Mutating a nanobody against a peptide synthetase carrier domain

The target is the carrier domain of nonribosomal peptide synthetase 4 from Gibberella zeae: TDTTFVGQLLRKIWASVLRIPDESKLSGRSFISLGGDSIMAMQVMSRCRDHSIQLTMRDIMSGKSISDLVTLIEKEG

The starting binder is a nanobody (VHH): QVQLVESGGGVVQAGGSLRLSCAASGSLSNADILAWYRQAPGNVRRLVAAILTKNGRTNYEDSVRGRFTISRDNAENTVSLQMNSLKPEDTAIYYCNVLALDKDTGPLIDSWGQGTQVTVSS

Predicted starting complex, target first:
Amino acid sequence: TDTTFVGQLLRKIWASVLRIPDESKLSGRSFISLGGDSIMAMQVMSRCRDHSIQLTMRDIMSGKSISDLVTLIEKEG
Amino acid sequence: QVQLVESGGGVVQAGGSLRLSCAASGSLSNADILAWYRQAPGNVRRLVAAILTKNGRTNYEDSVRGRFTISRDNAENTVSLQMNSLKPEDTAIYYCNVLALDKDTGPLIDSWGQGTQVTVSS
């Protein structure tokens, strides 16, 4: 379960962009494995920027789960 | 769908306090995240404080931790930001944000207020 702001926000953004409203289906999965492509990744990047979270295309397309991305964001910031 | 109206901004001396309030036009019972952001001149908008509605957990920007408190009032359909020990660097436009995911269809409802100016003079 996400207990951080960044984790909860990424779950909502991914759910919306991937059109997978059941957030339990996101757990442990990568953006690509859930059917995400580079166009969808750009939408994720845009929504993240609206909330002052910077992720690169490489970050999103790299096979990282939301948990991995939260760790990346919180370490760098 | 949710319309947000901020209030409580103004001019205050360093060391003073202000309480911002954000009134929602509809129920916040469906909101997933309630937050305050701020944007200082020449800078990007940044998170100040957030409440995760499912578990009530709060998150704060490091520079405001211990000085600012976010709270919600379900009965009044509002979210507030109590700002104590204000510093000139807290000068910014403060924005209320409500984020909700429609669990059936999946659209992300990302509502923002118009912003309220907070100016802290030395």

The site is largely helical. Target Phe5 meets binder Ile33, Leu47, Ala50 and Asn59. Target Lys12, Ile13 and Ser16 face the binder's CDR3 loop, while target His51 lies against binder Tyr37, Asp110 and Trp112. Residues are numbered sequentially along each chain, without an antibody numbering scheme.

Every structure here, and every gain, loss or tie in binding, is a computational estimate rather than a measurement. Each variant is built from and compared with the parent, meaning the best design up to that point.

1. S29A removes the hydroxyl from a CDR1 serine that has no steady contact with the target. Following S29A, the complex is predicted to show improved binding, and this variant becomes the parent. Ala29 makes no steady contact either. Elsewhere, binder Leu108 gains packing against target Ser16, and binder Arg57 loses a hydrogen bond to target Thr3. These shifts do not clearly explain the gain, which may come indirectly from the shape of the loop.

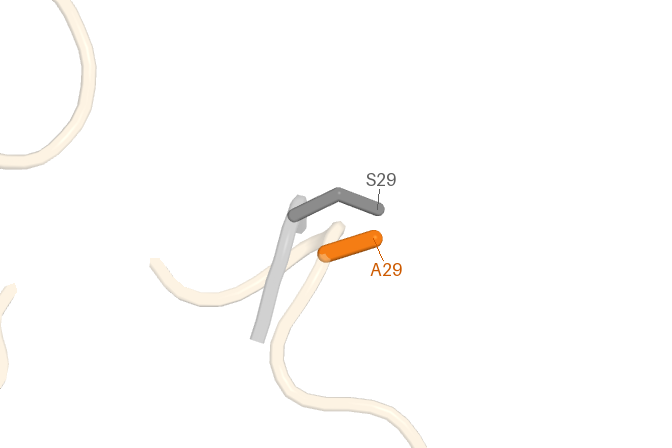
S29A, with no target residue near enough to draw; in the close-ups, old side chains are gray, new ones orange and target residues blue. These views use one predicted model apiece and draw its polar contacts as dashes; a bond that most other predictions lack is treated as absent in the text.

2. G106V and P107D change neighboring CDR3 residues, each of which only grazes target Ser16 in the parent. The pair is likely an improvement, and both mutations join S29A in the new parent. Val106 makes a backbone hydrogen bond to Ser16 and packs against target Arg19 and Pro21. Asp107 still only brushes Ser16, and binder Leu108 gives up its packing on that residue. Valine offers a nonpolar surface that glycine lacks, a plausible source of the gain, but neither mutation is tested alone.

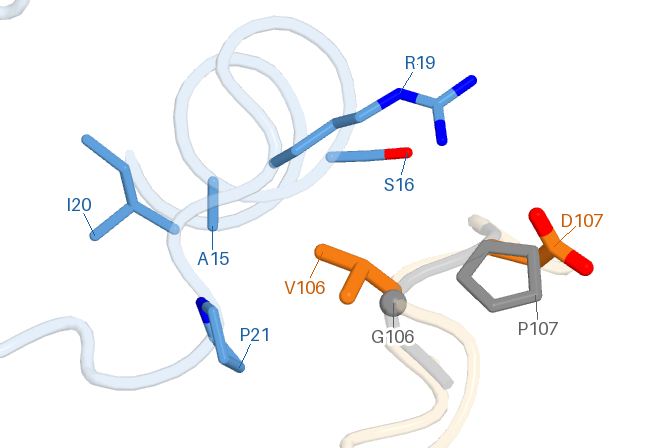
G106V and P107D beside target Ala15, Ser16, Arg19, Ile20 and Pro21.

3. D107E adds a methylene to the CDR3 aspartate that lightly touches target Ser16. As far as predicted binding goes, D107E is strongly detrimental, so Asp107 stays. The binder takes a different pose, in which Glu107 has no steady target contact. The charge is unchanged and the old contact is marginal, so an effect on loop conformation is possible, though the contacts cannot establish it.

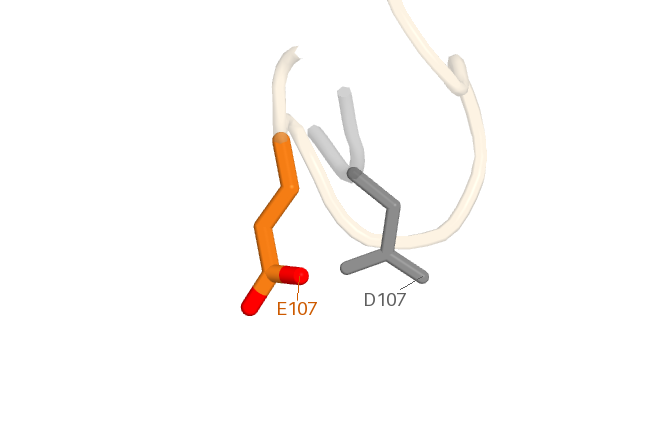
D107E with parent and variant superposed, and no target residue near enough to draw.

4. D32K and I33T alter CDR1, where Asp32 rests against target Lys12 and Ile33 packs on target Phe5, Gln8 and Leu9. Adding these mutations should make binding much weaker, and the parent is kept. The variant cannot be placed on the target with confidence. Lys32 would bring a positive charge close to Lys12, while Thr33 would put a smaller, more polar side chain on a mostly hydrophobic patch. Either could be responsible.

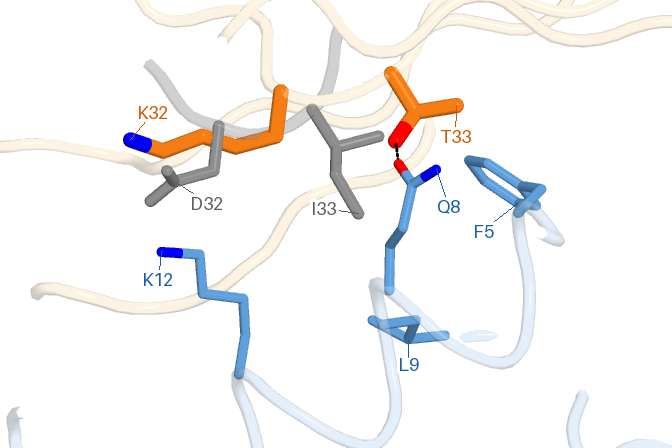
D32K and I33T with target Phe5, Gln8, Leu9 and Lys12.

5. I33T is now paired with D110N. Ile33 covers target Phe5, Gln8 and Leu9; Asp110, in CDR3, packs against and hydrogen-bonds to target His51, close to the like charge of target Asp50. Following these mutations, the modelled complex shows severely impaired binding, and neither is kept. No reliable pose emerges. Asparagine should relieve the repulsion from Asp50, but might also weaken the bond to His51. I33T is a suspect because it recurs from variant 4, yet it has not been isolated.

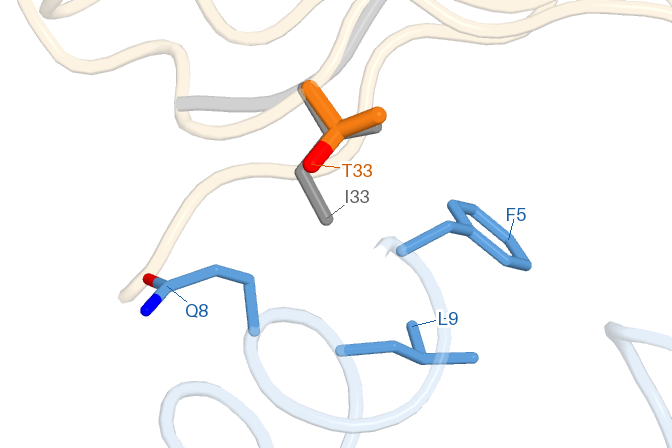
I33T superposed on the parent's pose, near target Phe5, Gln8 and Leu9.

6. L101F puts an aromatic ring in place of a CDR3 leucine that packs on target Lys12, Ser16 and Glu23. L101F is likely a wash, and the parent retains leucine. Phe101 keeps those contacts and reaches target Ala15 and Pro21, and binder Lys103 also packs on Pro21. However, binder Val106 and Leu108 lose their backbone hydrogen bonds to Ser16. The added packing seems to be offset by the lost bonds, so a broader contact surface need not mean a better design.

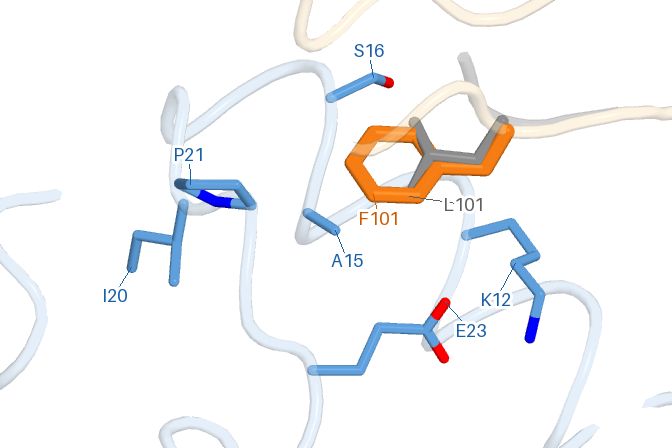
L101F among target Lys12, Ala15, Ser16, Ile20, Pro21 and Glu23.

7. L52I and N97Q change a CDR2 leucine that packs on target Gln8 and a CDR3 asparagine that just reaches target His51. For binding, the combination is predicted to be highly detrimental, and it is dropped. The model finds no dependable pose. Both mutations look conservative, but isoleucine branches closer to the backbone and glutamine is longer. Either may fit poorly, and their effects cannot be separated.

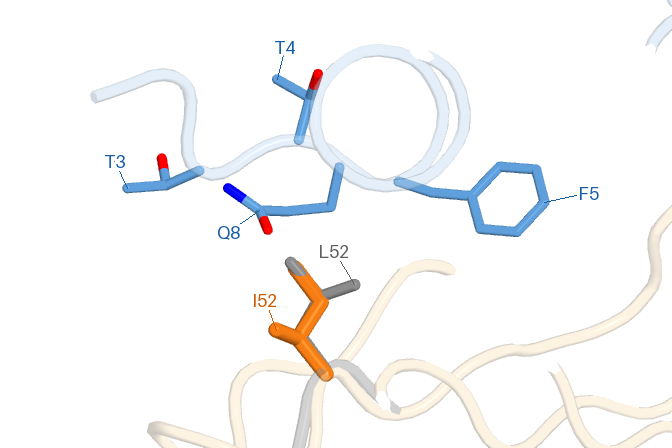
L52I superposed on the parent's pose, near target Thr3, Thr4, Phe5 and Gln8.

8. R57W accompanies N97Q. In the parent, Arg57 of CDR2 has only a glancing contact with target Thr3, as Asn97 does with target His51. Adding this pair should weaken binding greatly, so the parent stands. The binder's placement becomes uncertain, which the loss of such light contacts hardly explains. The bulky tryptophan may be hard to accommodate, or the cause may be N97Q, shared with variant 7.

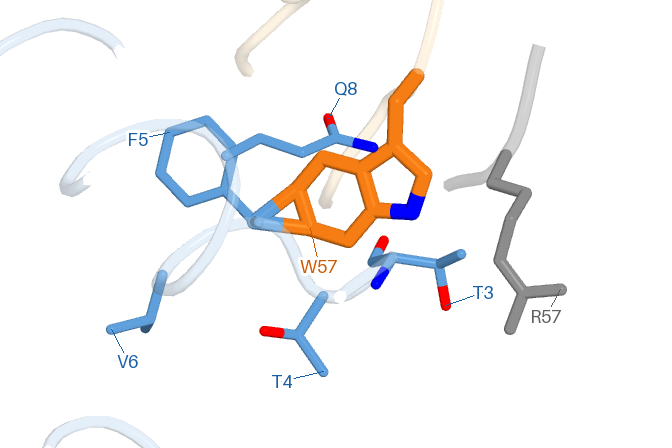
R57W with target Thr3, Thr4, Phe5, Val6 and Gln8.

9. L52N puts an amide of similar size where the CDR2 leucine leans on target Gln8. Following L52N, the complex is expected to show greatly impaired binding, and Leu52 remains. No convincing pose is found. Although Gln8 has a polar tip, its methylenes offer a nonpolar surface, which leucine probably covers better than asparagine can.

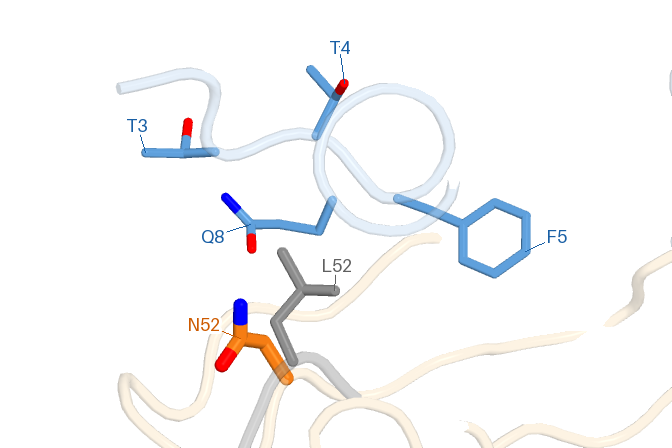
L52N superposed on the parent's pose, near target Thr3, Thr4, Phe5 and Gln8.

10. L108W enlarges a CDR3 leucine that packs against target Lys12, Ile13 and Arg47 and makes a backbone hydrogen bond to target Ser16. L108W is likely a major setback, and it is not carried forward. The variant has no well-defined position on the target. Ile13 and the aliphatic stems of Lys12 and Arg47 appear to form a recess that suits leucine and leaves too little room for an indole.

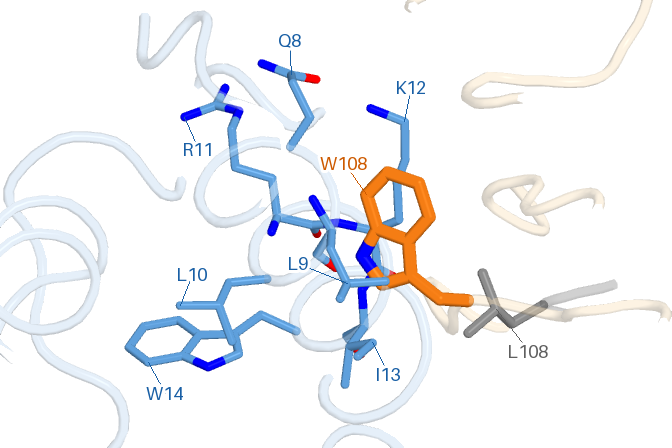
L108W superposed on the parent's pose, beside target residues Gln8 through Trp14.

11. L99W and D107E both lie in CDR3, where Leu99 packs on target Lys12 and Asp107 skims target Ser16. As far as computed binding goes, the pair is very detrimental, and the parent is unchanged. No trustworthy pose results. Tryptophan might crowd Lys12, but D107E causes a large predicted loss by itself, so this variant says little about position 99.

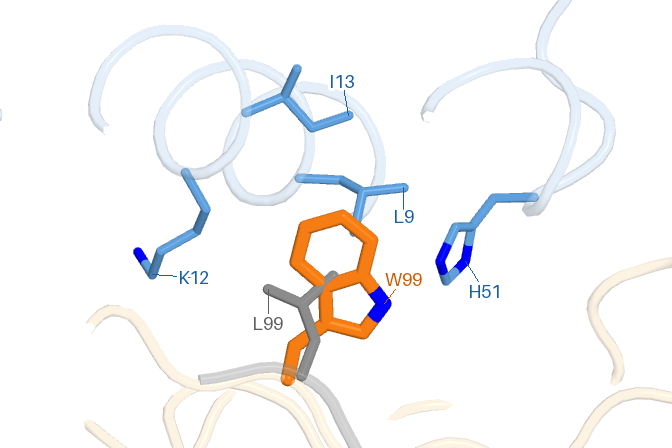
L99W with target Leu9, Lys12, Ile13 and His51.

12. L52H places an imidazole ring where the CDR2 leucine meets target Gln8. Adding L52H should make binding far weaker, and leucine is retained. The model cannot settle on a pose. Histidine, like asparagine, is polar and flat at its end. Taken with the less conclusive isoleucine variant, this suggests that the position needs leucine's nonpolar character and perhaps its exact shape.

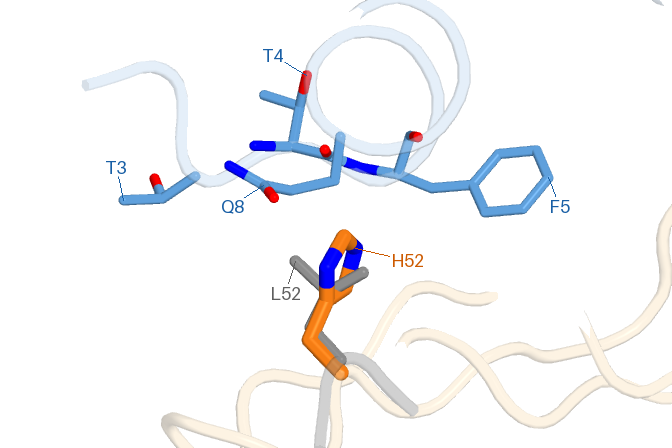
L52H superposed on the parent's pose, near target Thr3, Thr4, Phe5 and Gln8.

13. L108H and D110E change the CDR3 leucine set against target Lys12, Ile13 and Arg47 and the aspartate bonded to target His51. Following both mutations, the complex shows sharply impaired binding in the prediction, and neither is adopted. Its geometry is left uncertain. Histidine may match the leucine's recess poorly, while the longer glutamate could misalign the hydrogen bond or approach target Asp50. Their separate contributions are unknown.

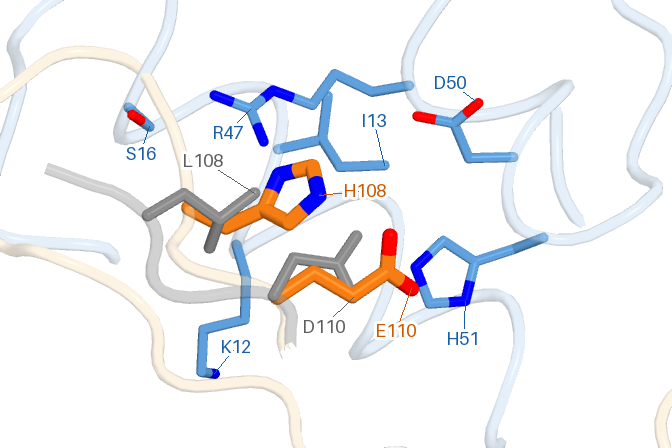
L108H and D110E superposed on the parent's pose, with target Lys12, Ile13, Ser16, Arg47, Asp50 and His51.

14. L108V shortens the CDR3 side chain that reaches target Lys12, Ile13 and Arg47, while keeping it hydrophobic. L108V is likely a serious setback, so Leu108 stays. Val108 preserves the backbone hydrogen bond to target Ser16 and packs against that residue, but loses the packing on Lys12, Ile13 and Arg47. Hydrophobicity alone seems insufficient when the side chain cannot reach its partners.

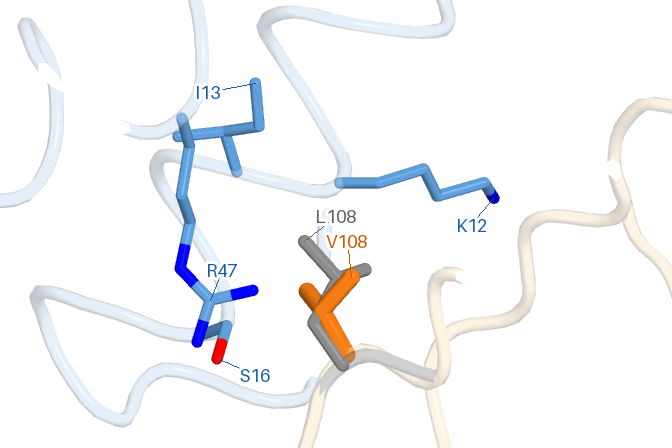
L108V with target Lys12, Ile13, Ser16 and Arg47.

15. L108D introduces a negative charge where the same leucine lies against target Lys12, Ile13 and Arg47. For predicted binding, L108D is detrimental, though less so than L108V, and the parent is kept. Asp108 packs on and hydrogen-bonds to target Ser16 and forms a salt bridge with Arg47. Binder Asp110 also pairs with Arg47 and is no longer close to target Asp50. However, the packing on Lys12 and Ile13 disappears, as does the backbone bond from binder Val106 to Ser16. Favorable charges probably repay only part of what is lost.

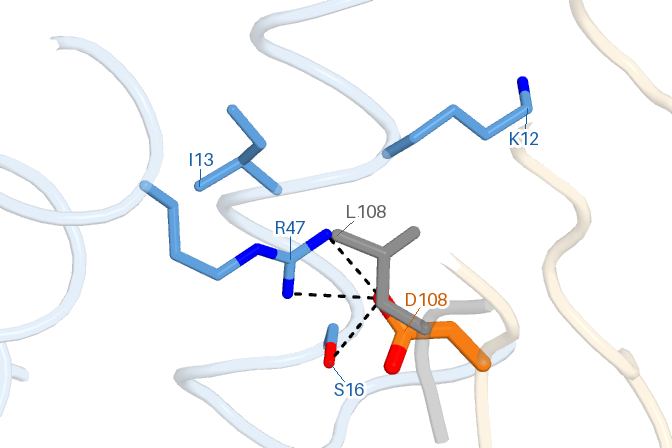
L108D with target Lys12, Ile13, Ser16 and Arg47.

16. L99Q gives a polar side chain to the CDR3 position that packs on target Lys12. Adding L99Q should weaken binding considerably, and it is set aside. The binder shifts to another pose, with Gln99 against target Phe5. Leucine's nonpolar contact with the lysine stem may help hold the parent's orientation.

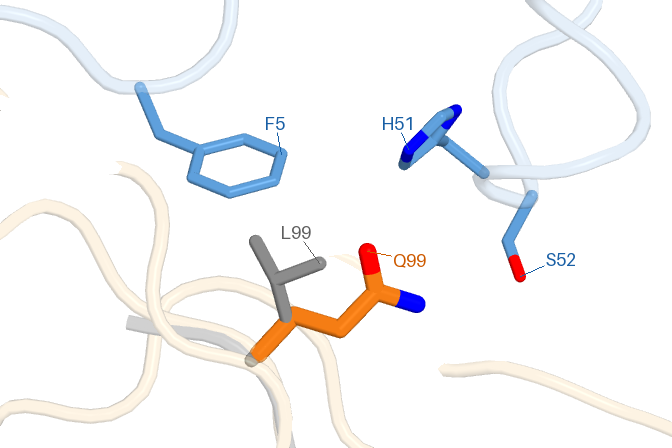
L99Q with parent and variant superposed, showing target Phe5, His51 and Ser52.

17. A50V and N59I increase the hydrophobic bulk of CDR2 residues that both pack on target Phe5. Following these mutations, the complex is predicted to show heavily impaired binding, and the parent stands. No pose is assigned with confidence. Nonpolar groups often suit a phenyl ring, but these branched side chains may take up space that Phe5 needs. One or both could be at fault.

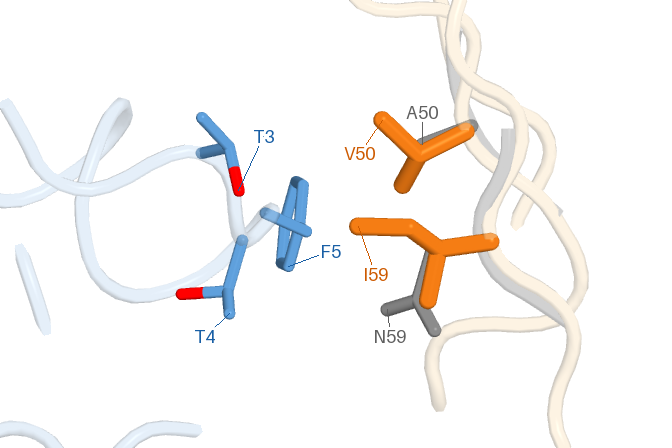
A50V and N59I superposed on the parent's pose, near target Thr3, Thr4 and Phe5.

18. L101V and L108Y shrink one CDR3 leucine and enlarge another. Leu101 contacts target Lys12, Ser16 and Glu23, and Leu108 packs on target Lys12, Ile13 and Arg47. Together they are likely a large setback, and both leucines remain. The modelled placement is unreliable. Tyrosine may overfill the recess, as proposed for tryptophan, and valine may fall short of Leu101's contacts, but neither is tested separately.

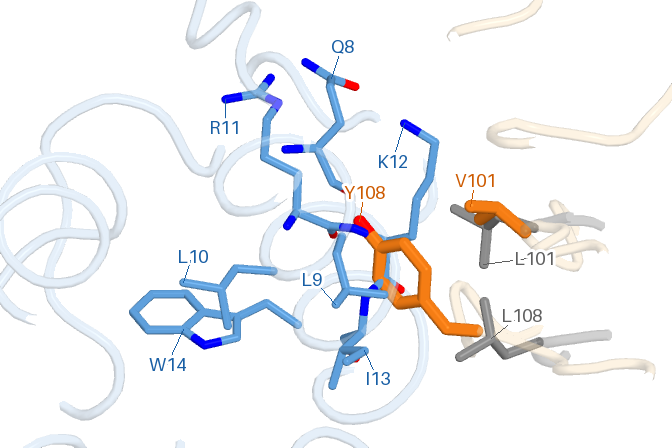
L101V and L108Y superposed on the parent's pose, beside target residues Gln8 through Trp14.

19. D32T removes the charge from the CDR1 residue lying against target Lys12. As far as modelled binding goes, D32T is strongly detrimental, and Asp32 is retained. Thr32 still packs on Lys12, so the contacts alone do not explain the loss. Asp32 forms a salt bridge with Lys12 in the starting design, and although the parent shows only packing, electrostatic attraction may still matter. That would also fit the D32K result in variant 4.

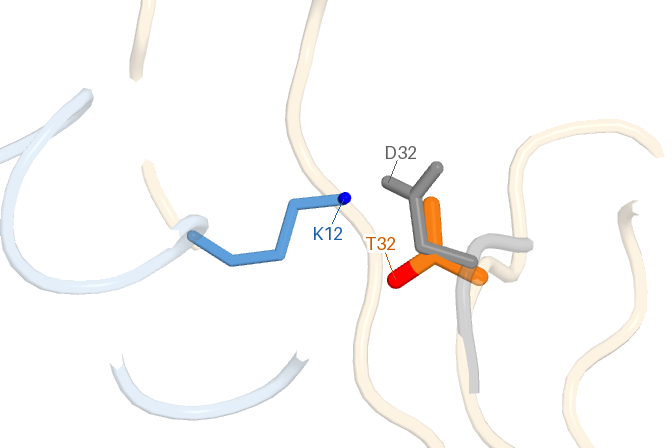
D32T beside target Lys12.

The best design overall is variant 2, which carries S29A, G106V and P107D. It has a confidently modelled interface and is predicted to bind far better than the starting nanobody.

Its sequence is: QVQLVESGGGVVQAGGSLRLSCAASGSLANADILAWYRQAPGNVRRLVAAILTKNGRTNYEDSVRGRFTISRDNAENTVSLQMNSLKPEDTAIYYCNVLALDKDTVDLIDSWGQGTQVTVSS

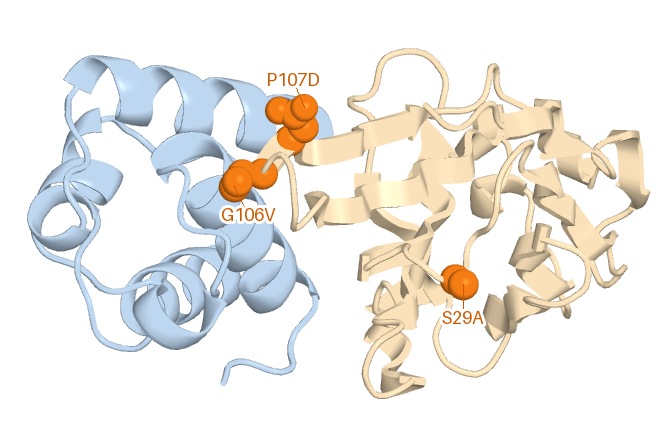
The whole final complex, with the target pale blue, the binder pale orange and the side chains that differ from the start as orange spheres.

For this target, the predictions favor closely fitted aliphatic side chains on the helical face. Binder Leu108 against target Lys12, Ile13 and Arg47 is the best-supported case, since larger, smaller and charged replacements all fare worse. Leucine is also preferred at binder position 52, against target Gln8, and at 99, against target Lys12. Position 101 accepts leucine or phenylalanine. Aspartate is favored at binder position 32, probably for its charge near Lys12, and at 107, for reasons the contacts leave open.

The favored design also has Ala29 away from the interface, Val106 against target Arg19 and Pro21, and backbone hydrogen bonds from Val106 and Leu108 to target Ser16. It keeps Ile33, Leu47, Ala50 and Asn59 around target Phe5, and Tyr37, Asp110 and Trp112 around target His51, with binder Arg45 hydrogen-bonded to target Asp50 and Ser52. Those residues are either untested or changed only in pairs, so their individual needs are less certain. The predictions argue against polar replacements for leucines 52, 99 and 108, large rings at 108, added bulk at 50 and 59 together, and assuming that a conservative mutation such as D107E is harmless.